# Reading variants of a minibinder against a Streptomyces protein

The target is an FeS cluster biogenesis domain-containing protein from Streptomyces.

Target sequence: MTETLPADVALVLEAVLRKDDPVHLALRRQVPHIRVQGRCTCGCGTAYFDLDTHAVEPAPSGPGTVVAAEVLIFTEDGECPGEVLVFAQGGYLSSLEVCTWSDGTEVTLATAVRSLRPGCQPSCQVEASD

Starting binder sequence: SKKRRRMLINRFRNRLKVVKRRTRFDLEQKVKRTGGREKLTEEDIADAVRLMFVLKRQAVALLGEDAAPKLEAMVEQSKAELREEKARLN

Predicted complex (target, then binder):
């Protein structure tokens, strides 16, 4: 077995990096080239990336760190206990962050994988004004 | 609107937490890479501080200017925490 991204990381990145804009297109091309260099110790599933910047072009997101993609995670009853963020630094994927906002419901990468299945969430992707 | 306001404040708080967490990881990686021989400087947290400011401006735009002092205080606390971490690792 050759080294690959953990399945949960790969699935969430694919689900979140879905826009047809130049930033998401470039970041998607980077996914086969990243490696997990570390994880958060809290068990949430947050992953920090490393990659060879000579292997792929940077996204046109600017020189610093930006939130390149984000999605709110909703429960069946419509509560939003947290979110997933994708960071890019200098145009290159740098981390996948999983955050729980509520005290009672934990969002992990596994939660996000289940919640982000495409057939379950097309209405959740419609945002009024962010 | 009150539920939306609470959600937006919580989102901002958690985004600051995430920026801090990532920055701590990056600082620790630099210490490992250099064997602790290079002192961490303000340059090592500058991008994180810039991003906190960007996130604050975005949150103020959504919440209104009356939220700005509270959000600024949260940024200042987060900056102080990163400076403490930097000092601890030096």
């Amino acid at each position: 077995m050759t080294e690959t991204l953990p399945a949960d990381v790969a699935l969430v990145l694919e689900a979140v990096l879905r826009k047809d804009d130049p930033v998401h297109l470039a970041l998607r091309r980077q996914v086969p080239h990243i490696r997990v260099q570390g994880r958060c110790t809290c068990g949430c599933g947050t992953a920090y990336f490393d990659l060879d910047t000579h292997a792929v072009e940077p996204a046109p997101s600017g020189p610093g760190t930006v939130v390149a993609a984000e999605v709110l995670i909703f429960t069946e009853d419509g509560e939003c206990p947290g979110e997933v963020l994708v960071f890019a630094q200098g145009g290159y994927l740098s981390s996948l962050e999983v955050c729980t906002w509520s005290d009672g419901t934990e969002v992990t990468l596994a939660t996000a994988v289940r919640s982000l299945r495409p057939g379950c969430q097309p209405s959740c992707q419609v945002e009024a004004s962010d | 609107s009150k539920k939306r306001r609470r959600m937006l404040i919580n989102r901002f708080r958690n985004r600051l937490k995430v920026v801090k967490r990532r920055t701590r990881f990056d600082l620790e990686q630099k210490v490992k890479r250099t064997g602790g021989r290079e002192k961490l400087t303000e340059e090592d947290i500058a991008d994180a501080v810039r991003l906190m400011f960007v996130l604050k401006r975005q949150a103020v735009a959504l919440l209104g200017e009356d939220a700005a002092p509270k959000l600024e205080a949260m940024v200042e606390q987060s900056k102080a925490e990163l400076r403490e971490e930097k000092a601890r690792l030096n």

Every structure and binding outcome here is computed rather than measured.

## F25W/V75T

Does F25W/V75T at least match the starting design?

Prediction: Yes, and it surpasses it in modelled binding. On binder helix 1, Phe25 lies against target Gln37, Gly38 and Tyr48, and Trp25 covers the same strand residues with a larger ring. Position 75, on helix 3, makes no lasting target contact before or after. Binder Leu51 gains contact with target Phe87, while binder Arg22 loses its hydrogen bond to target Gln89. The broader ring may help, but neither change is tested alone. This variant becomes the incumbent, the design on which further changes are made.

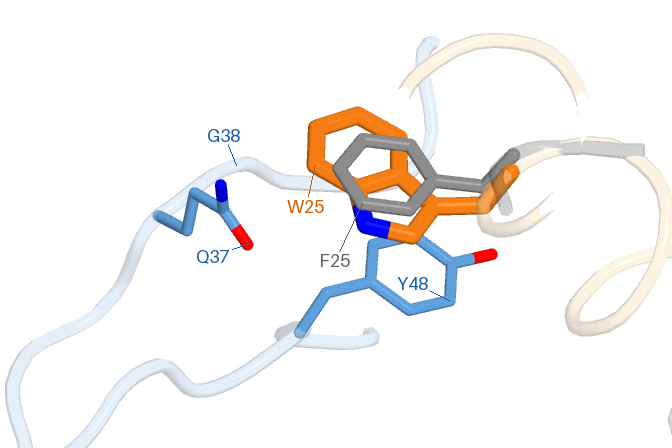
F25W beside target Gln37, Gly38 and Tyr48, with the old side chain gray, the new one orange and target residues blue. Here and below, any dashes link polar atoms that lie close in one sampled model; the text goes by what most predictions agree on, which may be fewer bonds.

## L51K/L62H

Is L51K/L62H worse at binding than the incumbent?

Prediction: Yes, it is expected to be far worse. On binder helix 2, Leu51 rests against target Thr65 and Phe87, while Leu62 has no regular partner on the target. The variant cannot be placed reliably, so its contacts are unknown. Burying a lysine's charge could be costly, though the histidine may also contribute.

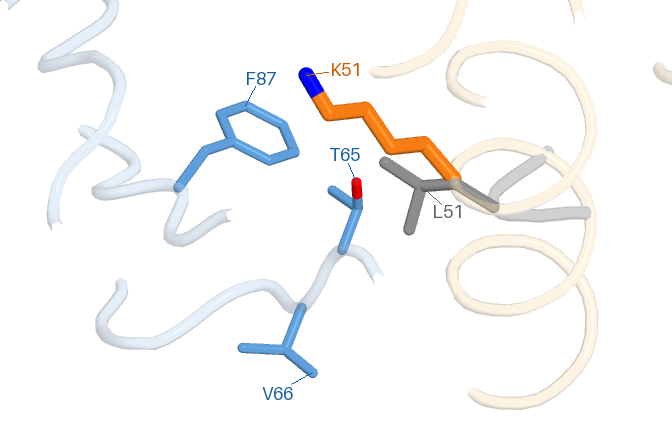
L51K with target Thr65, Val66 and Phe87.

## R4A

In deciding what to keep, should we expect R4A to bind worse than the incumbent?

Prediction: No, about the same. Arg4, on binder helix 1, only grazes target Val126 and Asp130, so alanine seems to give up little by losing touch with them. Binder Asn14 picks up contact with target Cys99. The change is not kept.

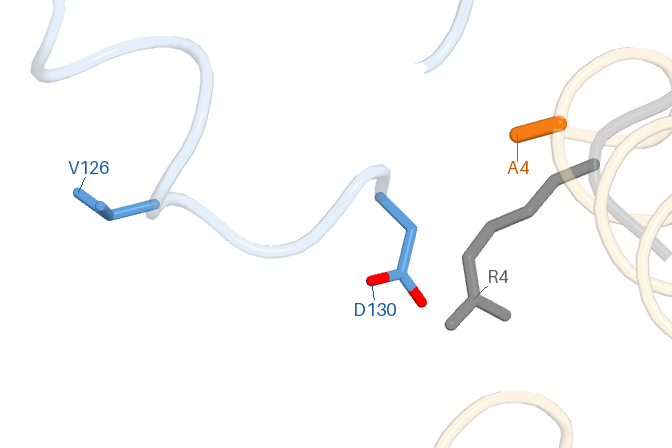
R4A with target Val126 and Asp130.

## R4A/D47L

Is R4A/D47L positive, negative or null for affinity?

Prediction: Strongly negative, most likely. Asp47, on binder helix 2, sits against target Gly64 and Thr65 and hydrogen-bonds to the threonine's backbone and side chain. Leucine retains only the Gly64 contact. Binder Arg50 also loses its bond to the Thr65 backbone, and binder Arg22 shifts from target Phe87 to Tyr48. Since R4A alone is neutral, the loss of aspartate's polar group is the likelier cause.

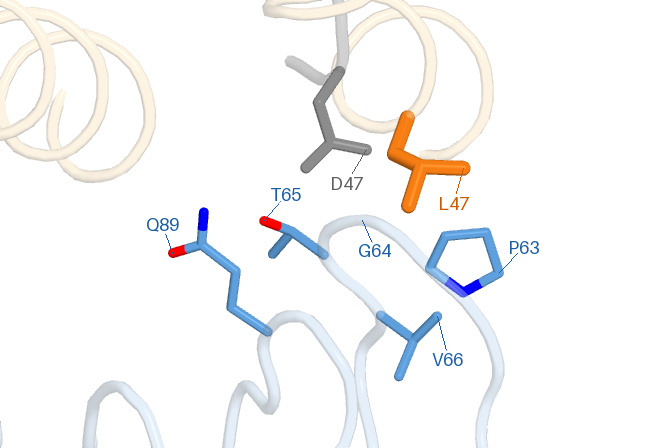
D47L with target Gly64, Thr65 and their neighbours.

## V18Y/L62I

Should V18Y/L62I be a priority when choosing binders to make?

Prediction: No, computed binding falls sharply. Val18, on binder helix 1, nestles among target Phe87, Glu97 and Cys99. Tyrosine gains a hydrogen bond to the backbone of target Thr100 but leaves Phe87. Binder Arg22 also leaves Phe87, and binder Met7 parts from target Trp101. The ring may be too bulky here, although L62I, which stays off the interface, cannot be cleared of blame.

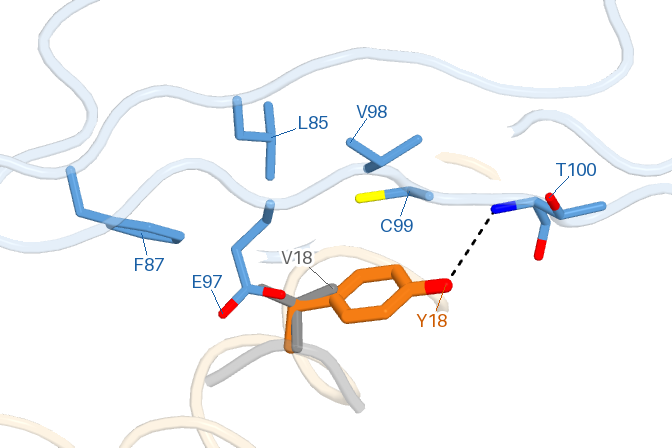
V18Y with target Phe87, Glu97, Cys99 and Thr100.

## K3H/D47T

Does K3H/D47T leave affinity intact?

Prediction: No, modelled affinity drops steeply. Neither the incumbent's Lys3 nor the new His3, on helix 1, holds a steady target contact. Thr47 merely brushes target Thr65, without aspartate's hydrogen bonds. Binder Arg50 lets go of Thr65, and binder Arg22 and Leu51 lose target Phe87. These losses suggest trouble at position 47, but the changes are not separated.

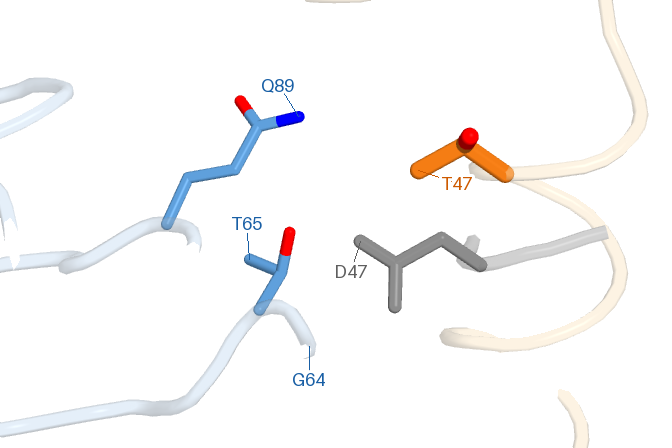
D47T with target Gly64, Thr65 and Gln89.

## D47H

We need a binder at least as good as the incumbent. Does D47H clear that bar?

Prediction: No, it is expected to fall far short. Histidine only skims target Gly64 and Thr65, and the hydrogen bonds from binder positions 47 and 50 disappear. Polarity alone is evidently not enough: a ring probably cannot put its bonding atoms where the compact carboxylate does.

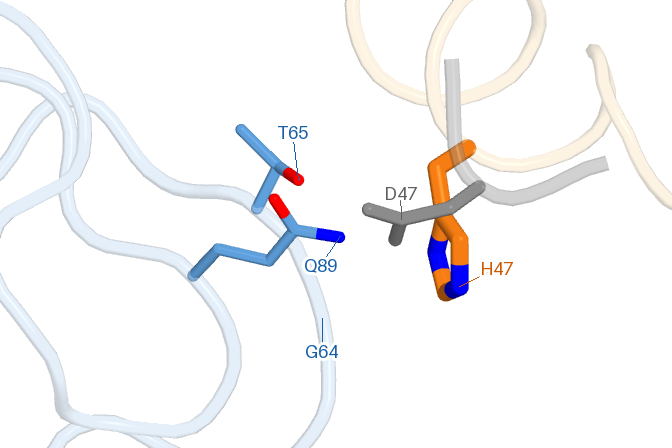
D47H with target Gly64, Thr65 and Gln89.

## R21K

Is R21K a weaker binder than the incumbent?

Prediction: No, they are computed to be comparable. Arg21, on binder helix 1, forms a salt bridge with target Glu97 and hydrogen-bonds to target Thr46 and the Val98 backbone. Lysine loses the backbone bond but keeps the salt bridge and the Thr46 bond, and touches target Cys40. A long, positive side chain appears sufficient. The incumbent keeps arginine.

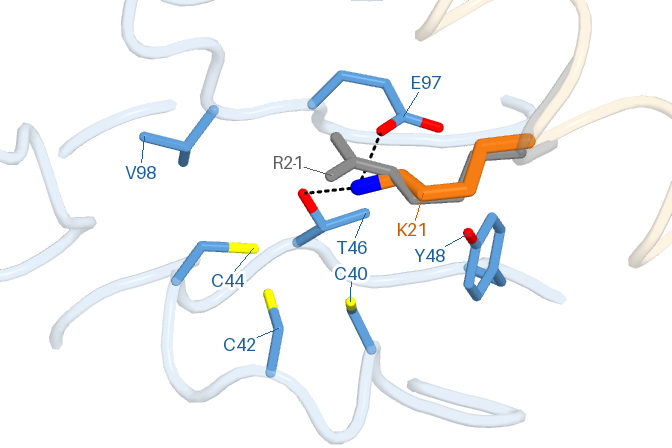
R21K with target Cys40, Thr46, Glu97 and Val98.

## D47S

As we sort the designs, should D47S bind worse than the incumbent?

Prediction: Yes, it should bind worse. Serine preserves the hydrogen bonds to target Thr65, but not aspartate's close packing against Gly64 and Thr65, and binder Arg50 loses its backbone bond there. The surviving bonds may explain why serine costs less than histidine.

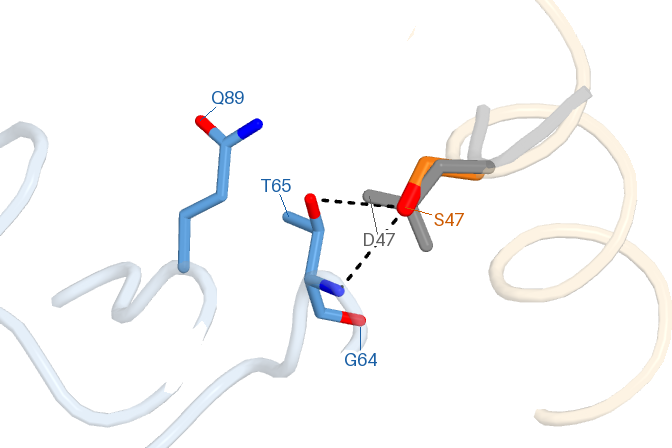
D47S with target Gly64, Thr65 and Gln89.

## L51W

How does L51W rate for affinity: positive, negative or null?

Prediction: Very negative, most likely. Binder Leu51 fits against target Thr65 and Phe87, whereas the tryptophan variant has no trustworthy bound arrangement to inspect. Both side chains are hydrophobic, so excess bulk is a reasonable guess.

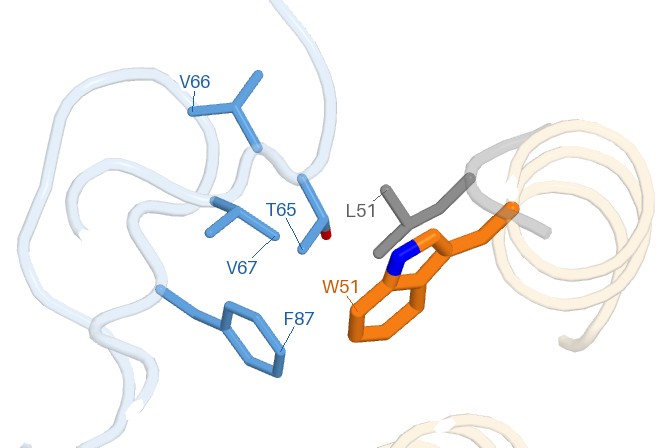
L51W with target Thr65, Val66, Val67 and Phe87.

## L51F

Does L51F deserve priority among the binders to make?

Prediction: No, modelled binding falls. Phenylalanine keeps leucine's contacts with target Thr65 and Phe87 and adds Val67, but binder Arg50 loses its bond to the Thr65 backbone. The ring may nudge helix 2 out of position. Touching more of the target need not mean fitting it better.

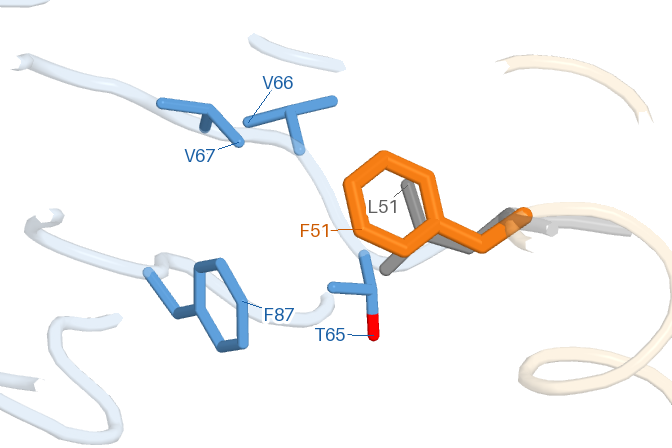
L51F with target Thr65, Val66, Val67 and Phe87.

## D47E

Is affinity preserved with D47E?

Prediction: No, computed affinity drops. Glutamate keeps the charge and the bond to the backbone of target Thr65, but loses the bond to its hydroxyl and the packing against Gly64 and Thr65. The extra methylene seems to spoil the geometry, so charge alone does not replace binder Asp47.

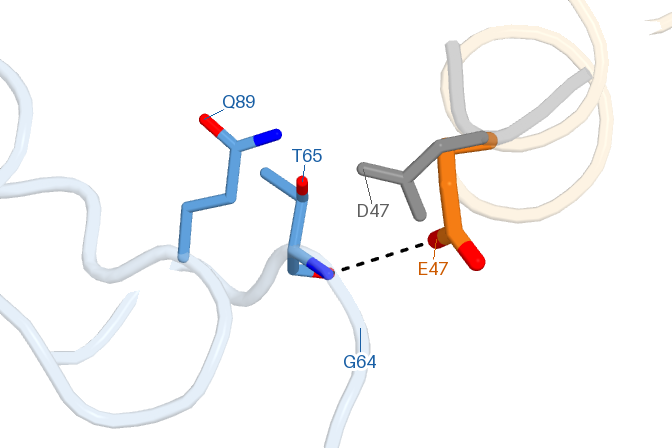
D47E with target Gly64, Thr65 and Gln89.

## M7R

Does M7R meet the standard set by the incumbent?

Prediction: Yes, it is expected to match it. Met7, on binder helix 1, leans on target Trp101. Arginine does the same and adds a salt bridge to target Asp130. An ion pair at the end of the target chain may be too exposed or mobile to help. The change is not kept.

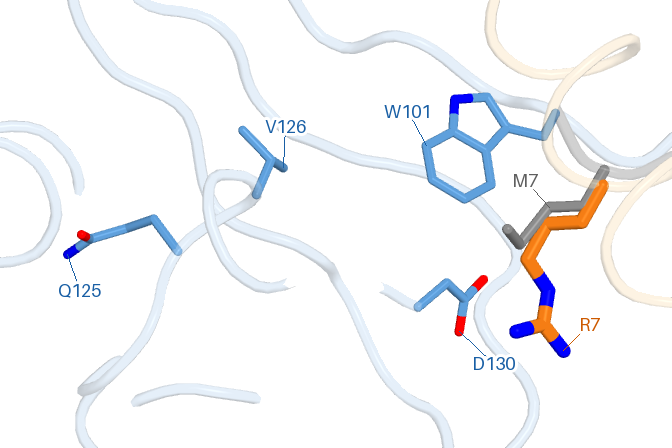
M7R with target Trp101, Gln125, Val126 and Asp130.

## M7Q

Does M7Q bind less well than the incumbent?

Prediction: No, their modelled binding is similar. Glutamine gives up methionine's contact with target Trp101 and finds no stable replacement. Together with M7R, this suggests that binder position 7 contributes little. Methionine stays.

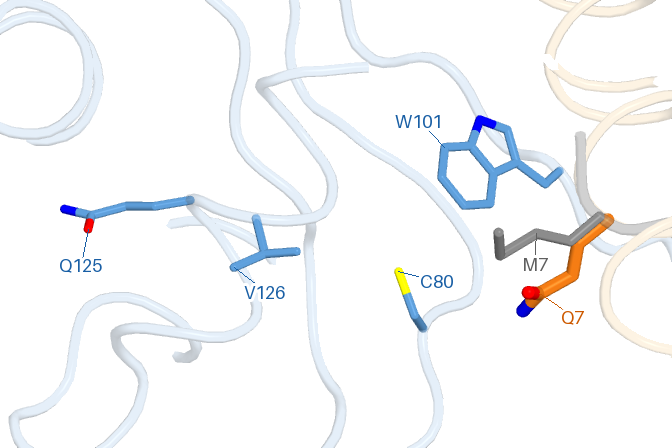
M7Q with target Cys80, Trp101, Gln125 and Val126.

## S1H/L51S

When choosing what to keep, should we expect weaker binding from S1H/L51S?

Prediction: Yes, far weaker than the incumbent. Ser1, at the binder's tip, scarcely reaches target Asp130, while binder Leu51 presses against target Thr65 and Phe87. No dependable complex emerges for the variant. A small polar serine would remove hydrophobic surface at position 51, but the damage cannot be assigned to either change alone.

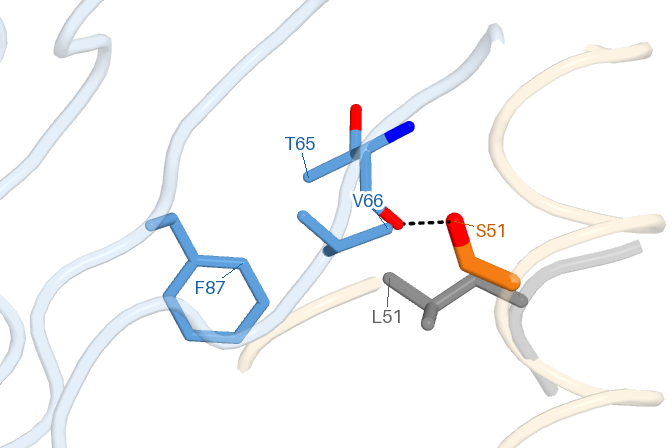
L51S with target Thr65, Val66 and Phe87.

## S1Y

Would you call S1Y positive, negative or null for affinity?

Prediction: Strongly negative, most likely. Binder Ser1 has only a glancing contact with target Asp130, tyrosine makes no lasting contact, and the rest of the interface is unchanged. The contacts do not explain this result.

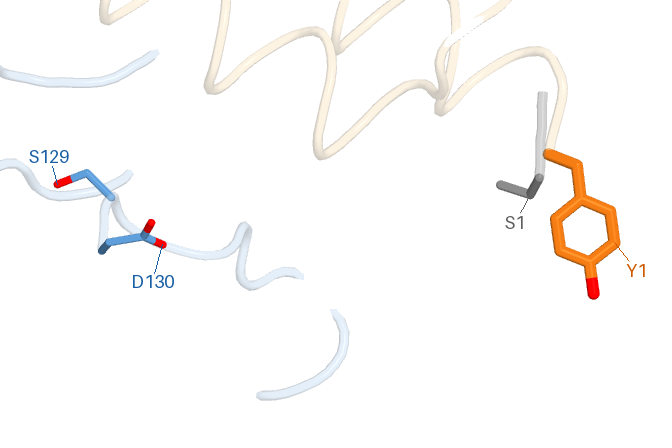
S1Y with target Ser129 and Asp130.

## N14A

Should N14A be prioritized for making?

Prediction: Yes, computed binding rises. Asn14, on binder helix 1, lies against target Thr100 and Trp101, and alanine keeps only Trp101. No new contact accounts for the gain. Alanine favors helices and puts a nonpolar methyl beside the indole ring, and either property may help. This variant becomes the incumbent.

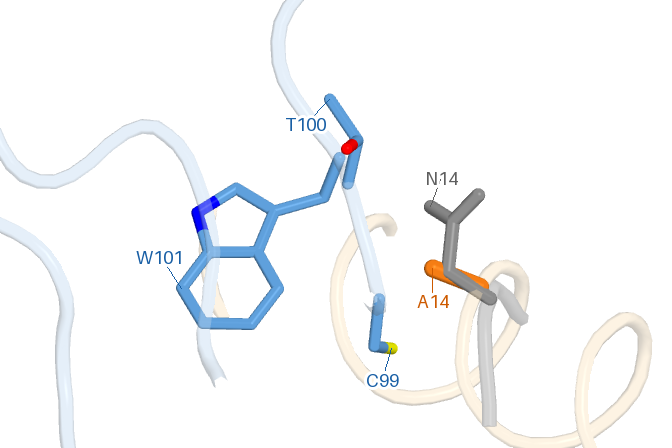
N14A with target Cys99, Thr100 and Trp101.

## L51G

Does L51G leave the new incumbent's affinity intact?

Prediction: No, modelled affinity drops a long way. Glycine has no side chain to take over leucine's contacts with target Thr65 and Phe87, and it may loosen helix 2. Binder Arg11, Gln29 and Arg50 also lose their polar links to target Glu83, Gln37 and Thr65, respectively. Leucine stays.

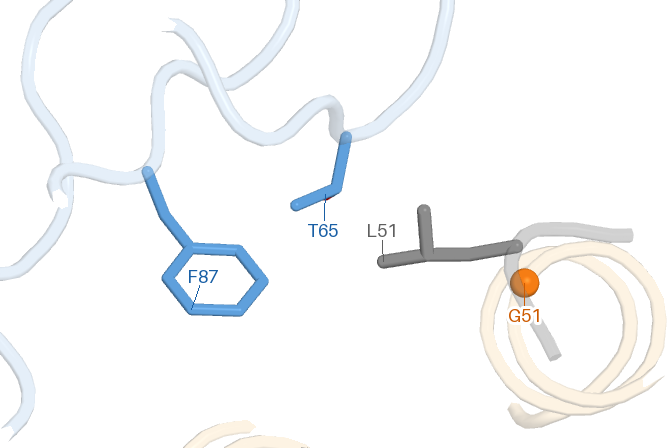
L51G with target Thr65 and Phe87.

## N14A/F25W/V75T and what this target wants

The best design overall carries N14A/F25W/V75T and is predicted to bind far better than the starting design.

Final binder sequence: SKKRRRMLINRFRARLKVVKRRTRWDLEQKVKRTGGREKLTEEDIADAVRLMFVLKRQAVALLGEDAAPKLEAMTEQSKAELREEKARLN

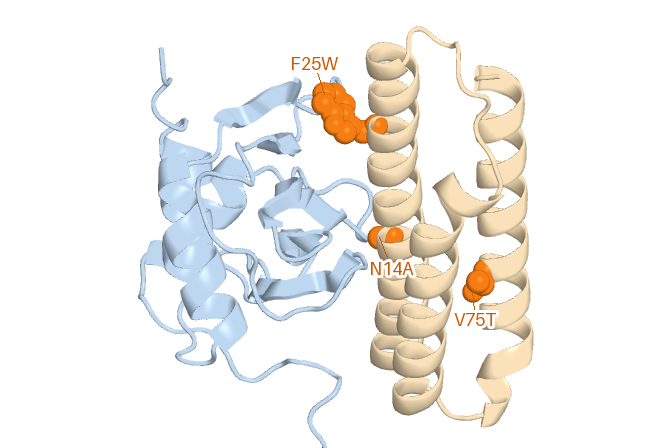
The final complex, with the target pale blue, the binder pale orange and the side chains changed by N14A/F25W/V75T as orange spheres.

The predictions favor a precise fit between binder helix 2 and the surface around target Thr65. Position 47 does best with aspartate, which combines close packing with hydrogen bonds, while binder Arg50 bonds to the target backbone alongside it. Position 51 does best with leucine, a medium-sized hydrophobic side chain spanning target Thr65 and Phe87.

Along binder helix 1, they favor a small Ala14 beside target Trp101, a compact Val18 against target Phe87 and Cys99, and arginine or lysine at position 21 facing target Glu97. The best design also lays Trp25 over target Gln37, Gly38 and Tyr48, though its benefit is seen only together with V75T. Binder Arg11 and Arg15 pair with target Glu70 and Glu83, but are never varied. Binder positions 4 and 7 tolerate the changes tried.

The predictions argue against replacing binder Asp47, even with glutamate, and against an aromatic ring or glycine at position 51. Polar residues at 51 and tyrosine at 18 are also suspect, though seen only in paired changes, and tyrosine at position 1 is disfavored for reasons the contacts do not reveal.